# Designing a minibinder against the copper chaperone PCu(A)C

The target is the copper chaperone PCu(A)C from Gordonia.

Target sequence: MFSSTSTTRRARRPLAILAALTLPLAVTTACSSDDTPATQADSVTITDQWVKASDKQMTGAFGTVANTSDREVTLTGGDTDVADRVEVHEMAPAGDGTMTMRQVDGGLKIAGGQTVSLEPGGNHIMLMDLKRPIEAGQTVTITLRFGDGSTREMVAHARDFRGANEEYTPGHGSSDTGSDG

Starting minibinder: QKIDLRRYLEEVQIFIDIQENEKYFKYFAKNFRYFAKNASKKDSKKIKKIFSQLAKLFELFAELLDKGDEEDYQDQFNQAKERIKRLIDELLKQ

This is the structural model for those sequences.
């Protein structure tokens, strides 16, 4: 008439460990390369590039420029077959209480790991003394020059305004207007 | 040190179509007020008047841009833009 035996041990439960979030510690600076040192142009990526379509004597070129290296790069200018000069411009004080757009003295410096927007009213590229009109949908190639003399091509589509990136589709009639009106 | 007016007018024409930040149009207004105020006695009364009109139009343009998508302001915005372009073209023909 005695049916109870005391439980003798409390099992220690293994602690359920949340999966260790492997944060990539990833900042391994494995910069050992035996090849020719990278140029400034090699360290630059260009995205969202476009040119303002124009029938005037000049126009602007825009985009996003990222320096993927740990060293400063300098965008000093460039060349293109559509204009006599390529200048890097800024909005700057003129010293008399006015603001002007002018060429950046010594070029545009981009710190290591930094991204710079080339945009209207900020830093931007100007194509000076256009040799011919630039029409929307045309492709414009600008050879950008950097502080070490290296170059990088910027291939941009011409647009009438910032948001009109669908006006040109190569080789297709998908540009049909579906709207009546 | 001094602004090359022709080059400045040409650059402004590019940005009027594509610039969306109203503060830069306030800078243009300030510049044209300065030009109107500091026009020499040799400048025609017409050119001085055009500078004053551009200053006012750029102030209006900045205000309309800041008001955004209200349909009543879109027509005024487009009219101000077109008038600015005509006045700049007139200055460039001088």
């Amino acid at each position: 008439m005695f049916s109870s035996t005391s439980t003798t041990r409390r099992a220690r439960r293994p602690l359920a460990i949340l999966a260790a979030l492997t944060l990539p510690l990833a900042v391994t600076t494995a910069c050992s390369s035996d090849d020719t040192p990278a140029t400034q142009a090699d360290s630059v990526t260009i995205t969202d590039q476009w040119v303002k379509a124009s029938d005037k004597q000049m126009t602007g070129a825009f985009g996003t420029v990222a320096n993927t290296s740990d060293r400063e790069v300098t965008l000093t200018g460039g060349d293109t077959d559509v204009a006599d000069r390529v200048e890097v411009h800024e909005m700057a004080p003129a010293g008399d209480g006015t603001m002007t757009m002018r060429q950046v003295d010594g070029g545009l410096k981009i710190a290591g790991g930094q991204t710079v927007s080339l945009e209207p009213g900020g830093n931007h590229i100007m194509l000076m003394d256009l040799k011919r009109p630039i029409e929307a949908g045309q492709t414009v190639t600008i050879t950008l020059r950097f502080g070490d003399g290296s170059t990088r091509e910027m291939v941009a589509h011409a647009r009438d305004f910032r948001g009109a990136n669908e006006e040109y589709t190569p080789g297709h009639g998908s540009s049909d207007t579906g709207s009546d009106g | 040190q001094k602004i090359d007016l022709r080059r400045y007018l040409e650059e402004v024409q590019i940005f009027i179509d594509i610039q969306e930040n109203e503060k830069y149009f306030k800078y243009f207004a300030k510049n044209f007020r300065y030009f109107a105020k500091n026009a020499s006695k040799k400048d025609s009364k017409k050119i001085k008047k055009i500078f004053s009109q551009l200053a006012k139009l750029f102030e209006l343009f900045a205000e309309l841009l800041d008001k955004g998508d209200e349909e009543d302001y879109q027509d005024q915005f487009n009219q101000a833009k077109e008038r600015i372009k005509r006045l700049i073209d007139e200055l460039l023909k001088q």

Nothing here was measured, and every structure and effect comes from computational prediction.

1. The first substitution is Tyr27→Leu, in the binder's second helix, where tyrosine rests against target Met99. Affinity is expected to stay about the same. Leucine touches both Met99 and Met91, so an aliphatic side chain seems adequate beside these methionines in this pose. The starting design remains the baseline.

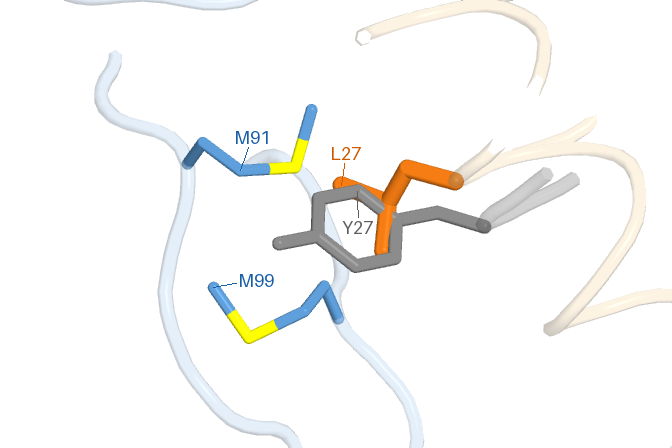
Tyr27→Leu beside target Met91 and Met99, with the old side chain in gray, the new one in orange and target residues in blue. Each close-up shows one of several predicted models, with close polar atoms joined by dashes; a bond that most other predictions lack is treated as absent in the text.

2. This variant combines Glu11→Ile, Phe15→Ile and Tyr27→Phe. In the first helix, Glu11 hydrogen-bonds to target His89 and touches Met101 and Met126, while Phe15 contacts target Met101, Pro120 and His124. Binder Tyr27 lies against Met99. The calculation strongly disfavors the set and finds no reliable binding mode. Losing a hydrogen bond and a large ring together may be responsible, though the effects cannot be separated.

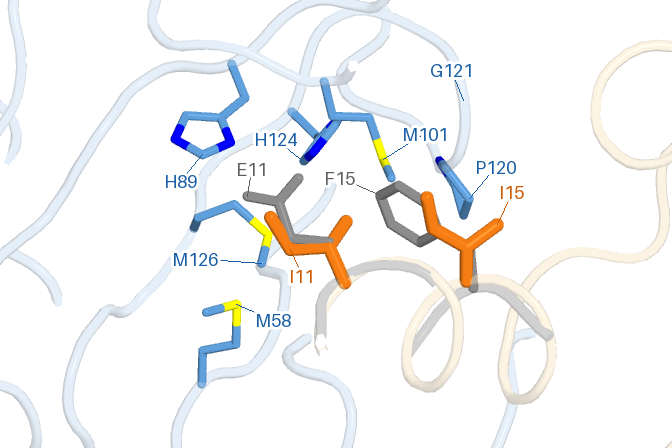
Glu11→Ile and Phe15→Ile, overlaid on the earlier pose near target His89, Met101, Pro120, His124 and Met126.

3. Next come Glu11→Arg, Asp17→His and Ile18→Lys. Binder Glu11 bonds to target His89, Asp17 forms a salt bridge with target Lys52, and Ile18 nestles among target Trp50, Lys52, Phe62, Pro120 and Phe161. A large drop in affinity is expected, and the model cannot place the binder with confidence. Removing two acids and bringing positive charge into a mostly hydrophobic patch are both plausible causes.

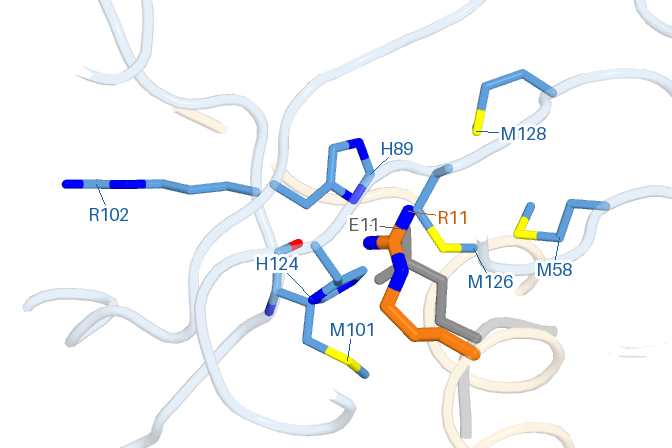
Glu11→Arg, overlaid on the earlier pose near target His89, Met101, His124 and Met126.

4. Asp17→Tyr alone replaces the binder's salt-bridge partner for target Lys52. It is computed to be highly unfavorable, with no dependable pose. The lost charge or the bulky ring could be at fault, but there are no trustworthy contacts to tell which.

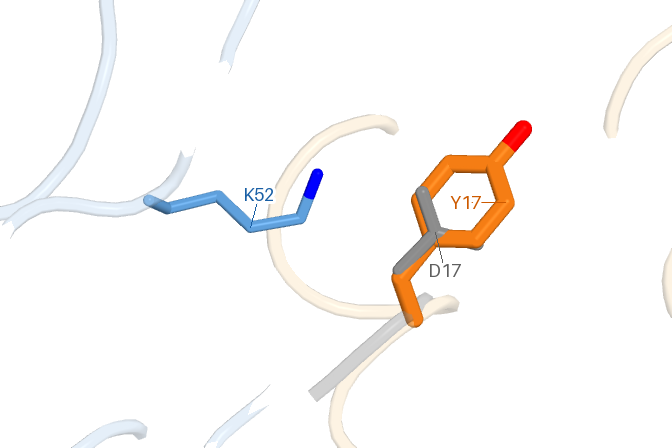
Asp17→Tyr, overlaid on the earlier pose beside target Lys52.

5. Gln19→Ile changes the loop after the binder's first helix, where glutamine touches target Pro120 and hydrogen-bonds to its backbone. The substitution is expected to enhance affinity and becomes the baseline. Isoleucine keeps the proline contact, and its nonpolar surface may suit that ring better. The binder also shifts, breaking the bridge from its Asp17 to target Lys52, so that pairing appears dispensable here.

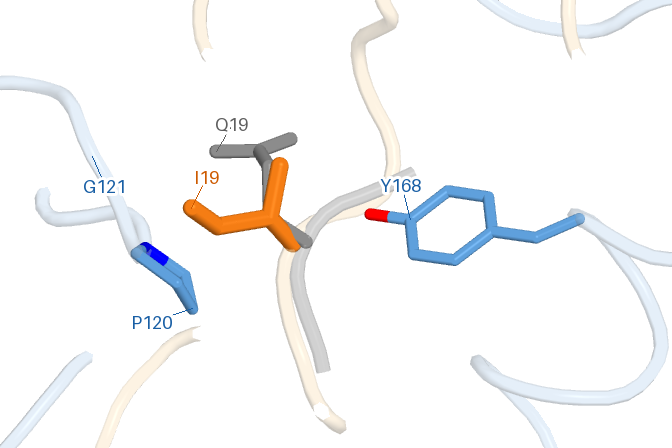
Gln19→Ile near target Pro120 and Gly121, with the old binder overlaid on the new pose.

6. Three substitutions arrive together: Glu11→Asp, Tyr24→Trp and Leu65→Met. In the baseline, Glu11 touches target Met101, and Tyr24 hydrogen-bonds to target Glu119 while lying over Gly121 and Gly122. Leu65, in the third helix, has no lasting target contact. The variant is heavily disfavored by the calculation, and its placement is uncertain. A shorter acid may fall short, or tryptophan may crowd the glycine loop, but neither is tested alone.

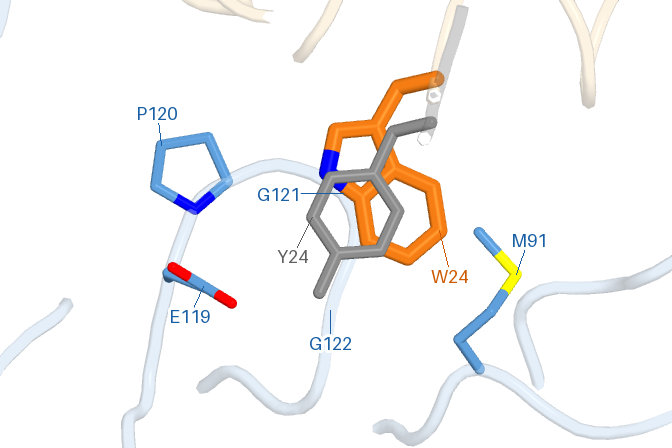
Tyr24→Trp near target Met91, Glu119, Gly121 and Gly122.

7. Glu20→Gln, Tyr34→Gln and Phe77→Tyr alter the binder's periphery. Glu20 has no stable partner, Tyr34 touches target Asp96 and Thr98, and Phe77 grazes target Asn165. The set is computed to be neutral, and the baseline stands. Gln20 hydrogen-bonds to target Arg162 and touches Pro170, Gln34 keeps Thr98, and Tyr77 meets target Thr169. Additional contacts at the rim do not necessarily pay.

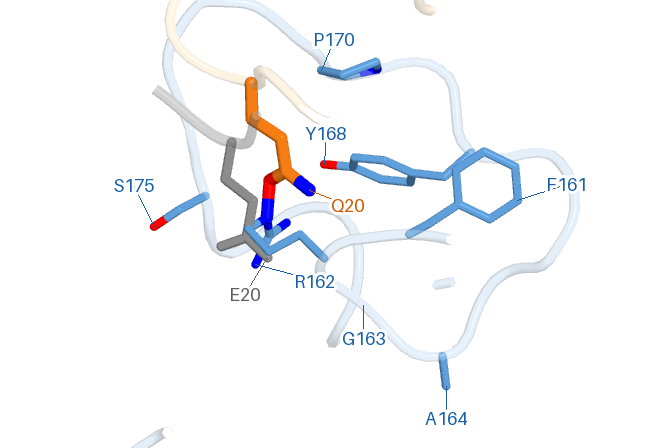
Glu20→Gln near target Arg162, Tyr168 and Pro170.

8. Asp66→His changes a residue in the binder's third helix that makes no consistent target contact. The calculation has no real preference, so the baseline is kept. Histidine finds no steady partner either, which probably explains the indifference despite a shift in pose.

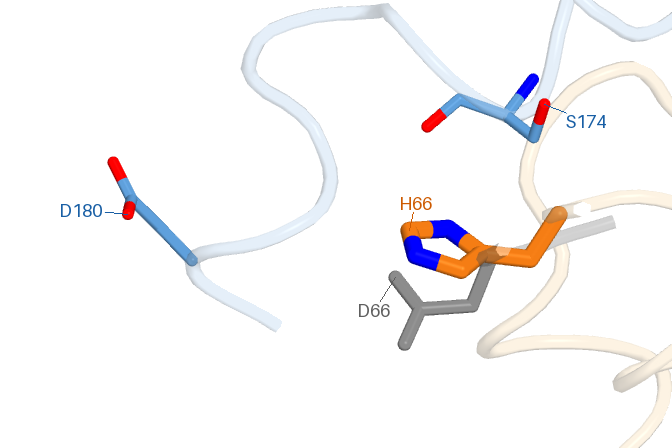
Asp66→His with target Ser174 and Asp180.

9. This variant carries Ile3→Leu, Glu10→Phe and Asn31→Thr. Ile3, near the binder's N-terminus, touches target Thr100, and Glu10 touches target Met58. Asn31 contacts target Thr98 and hydrogen-bonds to the backbone of Met99. The trio is expected to enhance affinity substantially and becomes the baseline.

In a shifted pose, Leu3 sits against target His89, Met101 and Arg102. Backbone hydrogen bonds join binder Leu3 to target Met101 and binder Gln1 to target Gln103, much as neighboring strands pair. Phe10 spreads over target Lys56, Gln57 and Met58, Thr31 preserves the asparagine's contacts, and binder Tyr8 gains a bond to the Met99 backbone. The pairing and wider packing probably both help, but no single substitution can be credited.

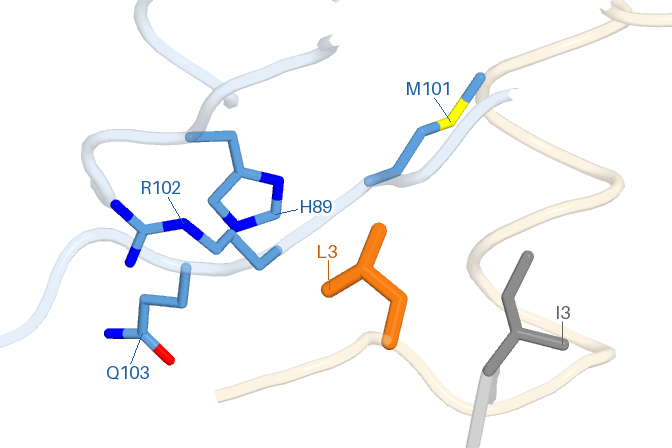
Ile3→Leu near target His89, Met101, Arg102 and Gln103, with the old binder overlaid on the new pose.

10. Ile14→Val trims a first-helix side chain that contacts target Lys52, Met58 and Thr59. This is computed to be unfavorable, and isoleucine stays. Valine reaches only Lys52, and both backbone bonds at the binder's N-terminus disappear. The extra carbon of isoleucine likely helps seat the helix.

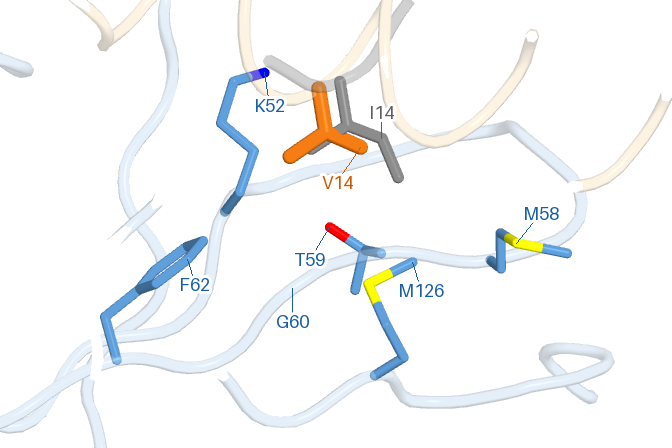
Ile14→Val near target Lys52, Met58 and Thr59.

11. Arg7→Ser, Ile16→Leu and Tyr24→Glu are tried together. Binder Arg7 sits near the like-charged target Arg85, Ile16 has no regular partner, and Tyr24 touches target Met99 and Gly121. Little change in affinity is expected, and the baseline holds. Ser7 just brushes target Met58, Leu16 remains unengaged, and Glu24 retains only Met99. Relief of charge repulsion might offset the lost ring, or both may matter little.

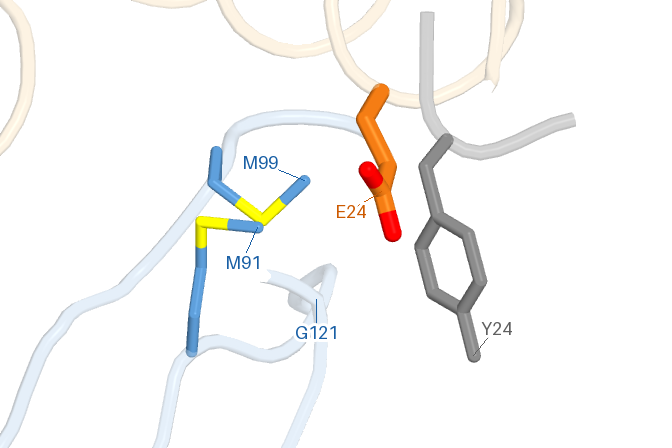
Tyr24→Glu near target Met91, Met99 and Gly121.

12. Tyr27→Leu returns on the current baseline, where the tyrosine covers target Pro93, Gly97 and Met99. The calculation strongly disfavors it. Leucine holds only Met99, and the binder's N-terminal backbone bonds are lost. The same substitution was neutral in variant 1, when tyrosine touched Met99 alone, so the ring seems to matter once the pose gives it more surface to cover.

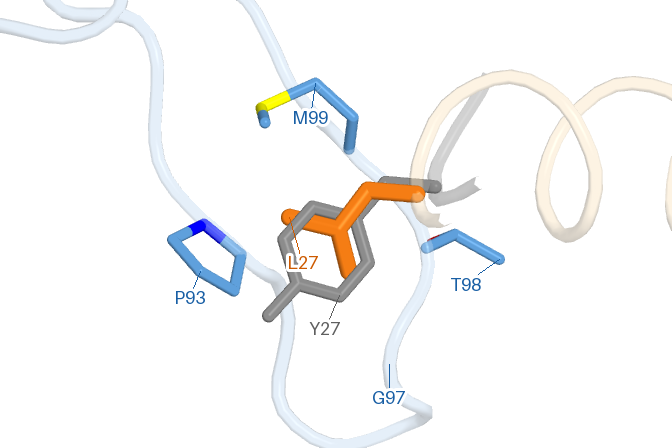
Tyr27→Leu near target Pro93, Gly97 and Met99.

13. Tyr8→Val replaces a first-helix ring that lies along target Met99, Thr100 and Met101 and hydrogen-bonds to the Met99 backbone. Affinity is expected to fall sharply. Valine touches only Met101, the binder moves, and its N-terminal pairing comes undone. A short side chain without a hydroxyl apparently cannot anchor this strand.

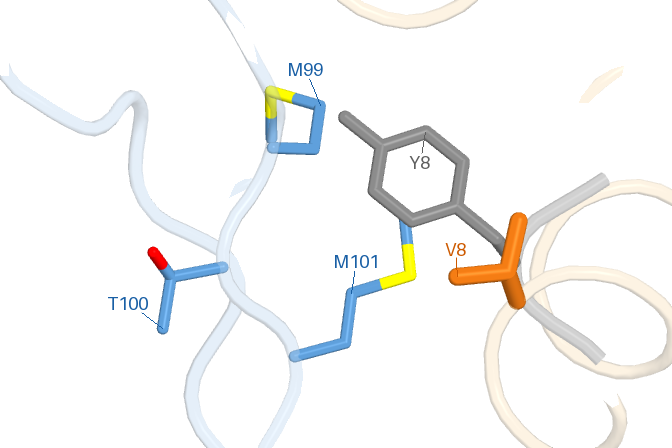
Tyr8→Val beside target Met99, Thr100 and Met101.

14. The next set is Phe10→Leu, Ile19→Leu and Glu20→Asp. Phe10 covers target Lys56, Gln57 and Met58, Ile19 touches target Met91 and Pro120, and Glu20 has no steady contact. The result is computed to be about even, leaving the baseline in place. Leu10 keeps Gln57 and Met58, Leu19 keeps both partners, and Asp20 grazes target Arg162. The N-terminal backbone bonds vanish here too, so their loss alone cannot explain the setbacks in other variants.

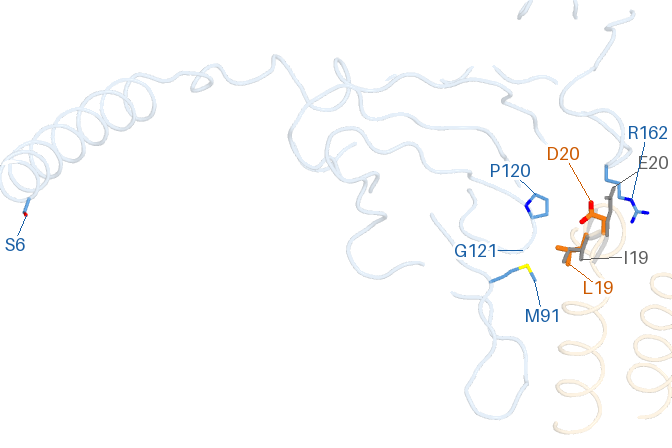
Ile19→Leu and Glu20→Asp near target Met91, Pro120 and Arg162.

15. This variant joins Lys2→Leu, Glu11→Leu and Ile18→Tyr. Lys2 skims target Met101 and Arg102, Glu11 hydrogen-bonds to target His89 and His124, and Ile18 occupies the patch around target Trp50 and Phe62. The combination is computed to be very unfavorable. Leu2 meets target Thr100, and Leu11 packs widely but cannot bond to the histidines. Tyr18 leaves Trp50, Lys52 and Phe62, lying instead against target Glu119, Pro120 and Phe161. Either the lost bonds or the vacated patch could account for the decline.

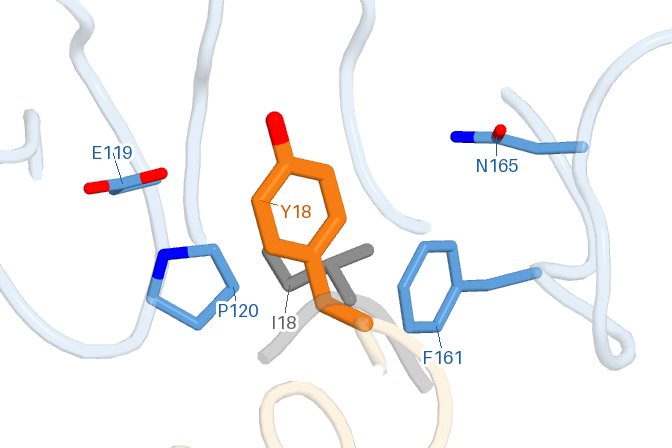
Ile18→Tyr near target Glu119, Pro120 and Phe161, with the old binder overlaid on the new pose.

16. Arg6→Asn, Glu11→Lys and Tyr27→Val come next. Arg6 only brushes target Gln57, Glu11 bonds to the two target histidines, and Tyr27 covers target Pro93, Gly97 and Met99. The set is expected to reduce affinity and is not kept. Asn6 has no steady partner, Lys11 still bonds to both histidines, and Val27 trades Gly97 for Thr98. The N-terminal pairing is also lost. Given variant 12, the missing ring is a suspect, although the charge reversal may contribute.

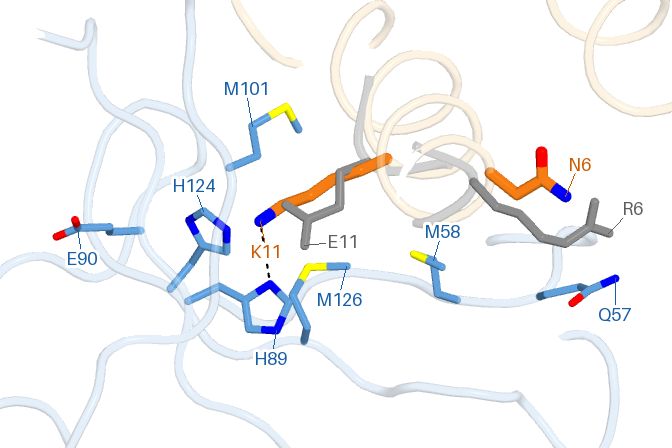
Glu11→Lys and Arg6→Asn near target Gln57, His89, Met101, His124 and Met126.

17. Here the substitutions are Arg7→Asp, Gln13→Leu and Tyr34→Lys. Arg7 lies near target Arg85, while Gln13 and Tyr34 make only glancing contact with target Lys56 and Thr98, respectively. The variant is favored by the calculation and becomes the baseline. Asp7 rests on target Met58, Leu13 has no lasting contact, and Lys34 forms a salt bridge with target Asp96. Better charge matching is a likely reason, though the individual contributions are unresolved.

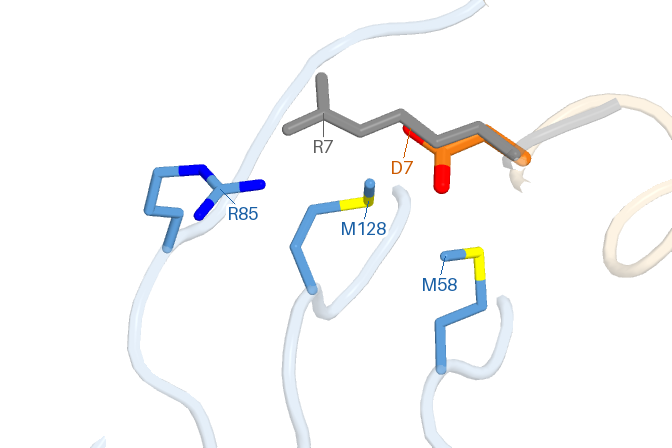
Arg7→Asp near target Met58, Arg85 and Met128.

Variant 17 is the best design overall, strongly favored over the start and with a confidently predicted interface. It carries Ile3→Leu, Arg7→Asp, Glu10→Phe, Gln13→Leu, Gln19→Ile, Asn31→Thr and Tyr34→Lys.

Final sequence: QKLDLRDYLFEVLIFIDIIENEKYFKYFAKTFRKFAKNASKKDSKKIKKIFSQLAKLFELFAELLDKGDEEDYQDQFNQAKERIKRLIDELLKQ

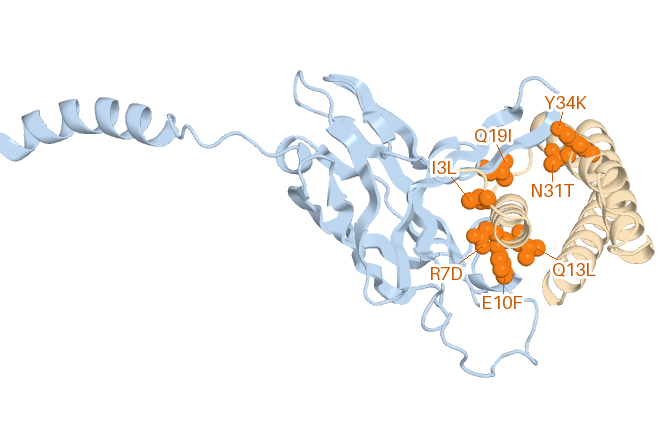
The final complex, with the target in pale blue, the binder in pale orange and side chains that differ from the start as orange spheres.

The predictions favor a binder that covers the target's methionine-rich surface, especially Met91, Met99 and Met101, with large hydrophobic side chains. Binder Tyr8 and Tyr27 have the clearest support, with Phe15 and Phe28 packing nearby. Isoleucine suits binder position 14 near target Thr59, position 18 against Trp50 and Phe62, and position 19 against Pro120. Binder Leu3 lies along the target's Met101 strand, and position 10 appears to accept phenylalanine or leucine over Met58.

The favored polar contacts are binder Glu11 with target His89 and His124, Tyr8 and Thr31 with the target Met99 backbone, and Lys34 with target Asp96. The bridge from binder Asp17 to target Lys52 is also present in the final model.

The calculations argue against shrinking binder residues 8, 14 or, in the final pose, 27, and against tyrosine at 17. Every variant that replaced Glu11 or Ile18 also fared worse, though always alongside other substitutions. Avoiding a positive charge near target Arg85 looks sensible but is not established on its own.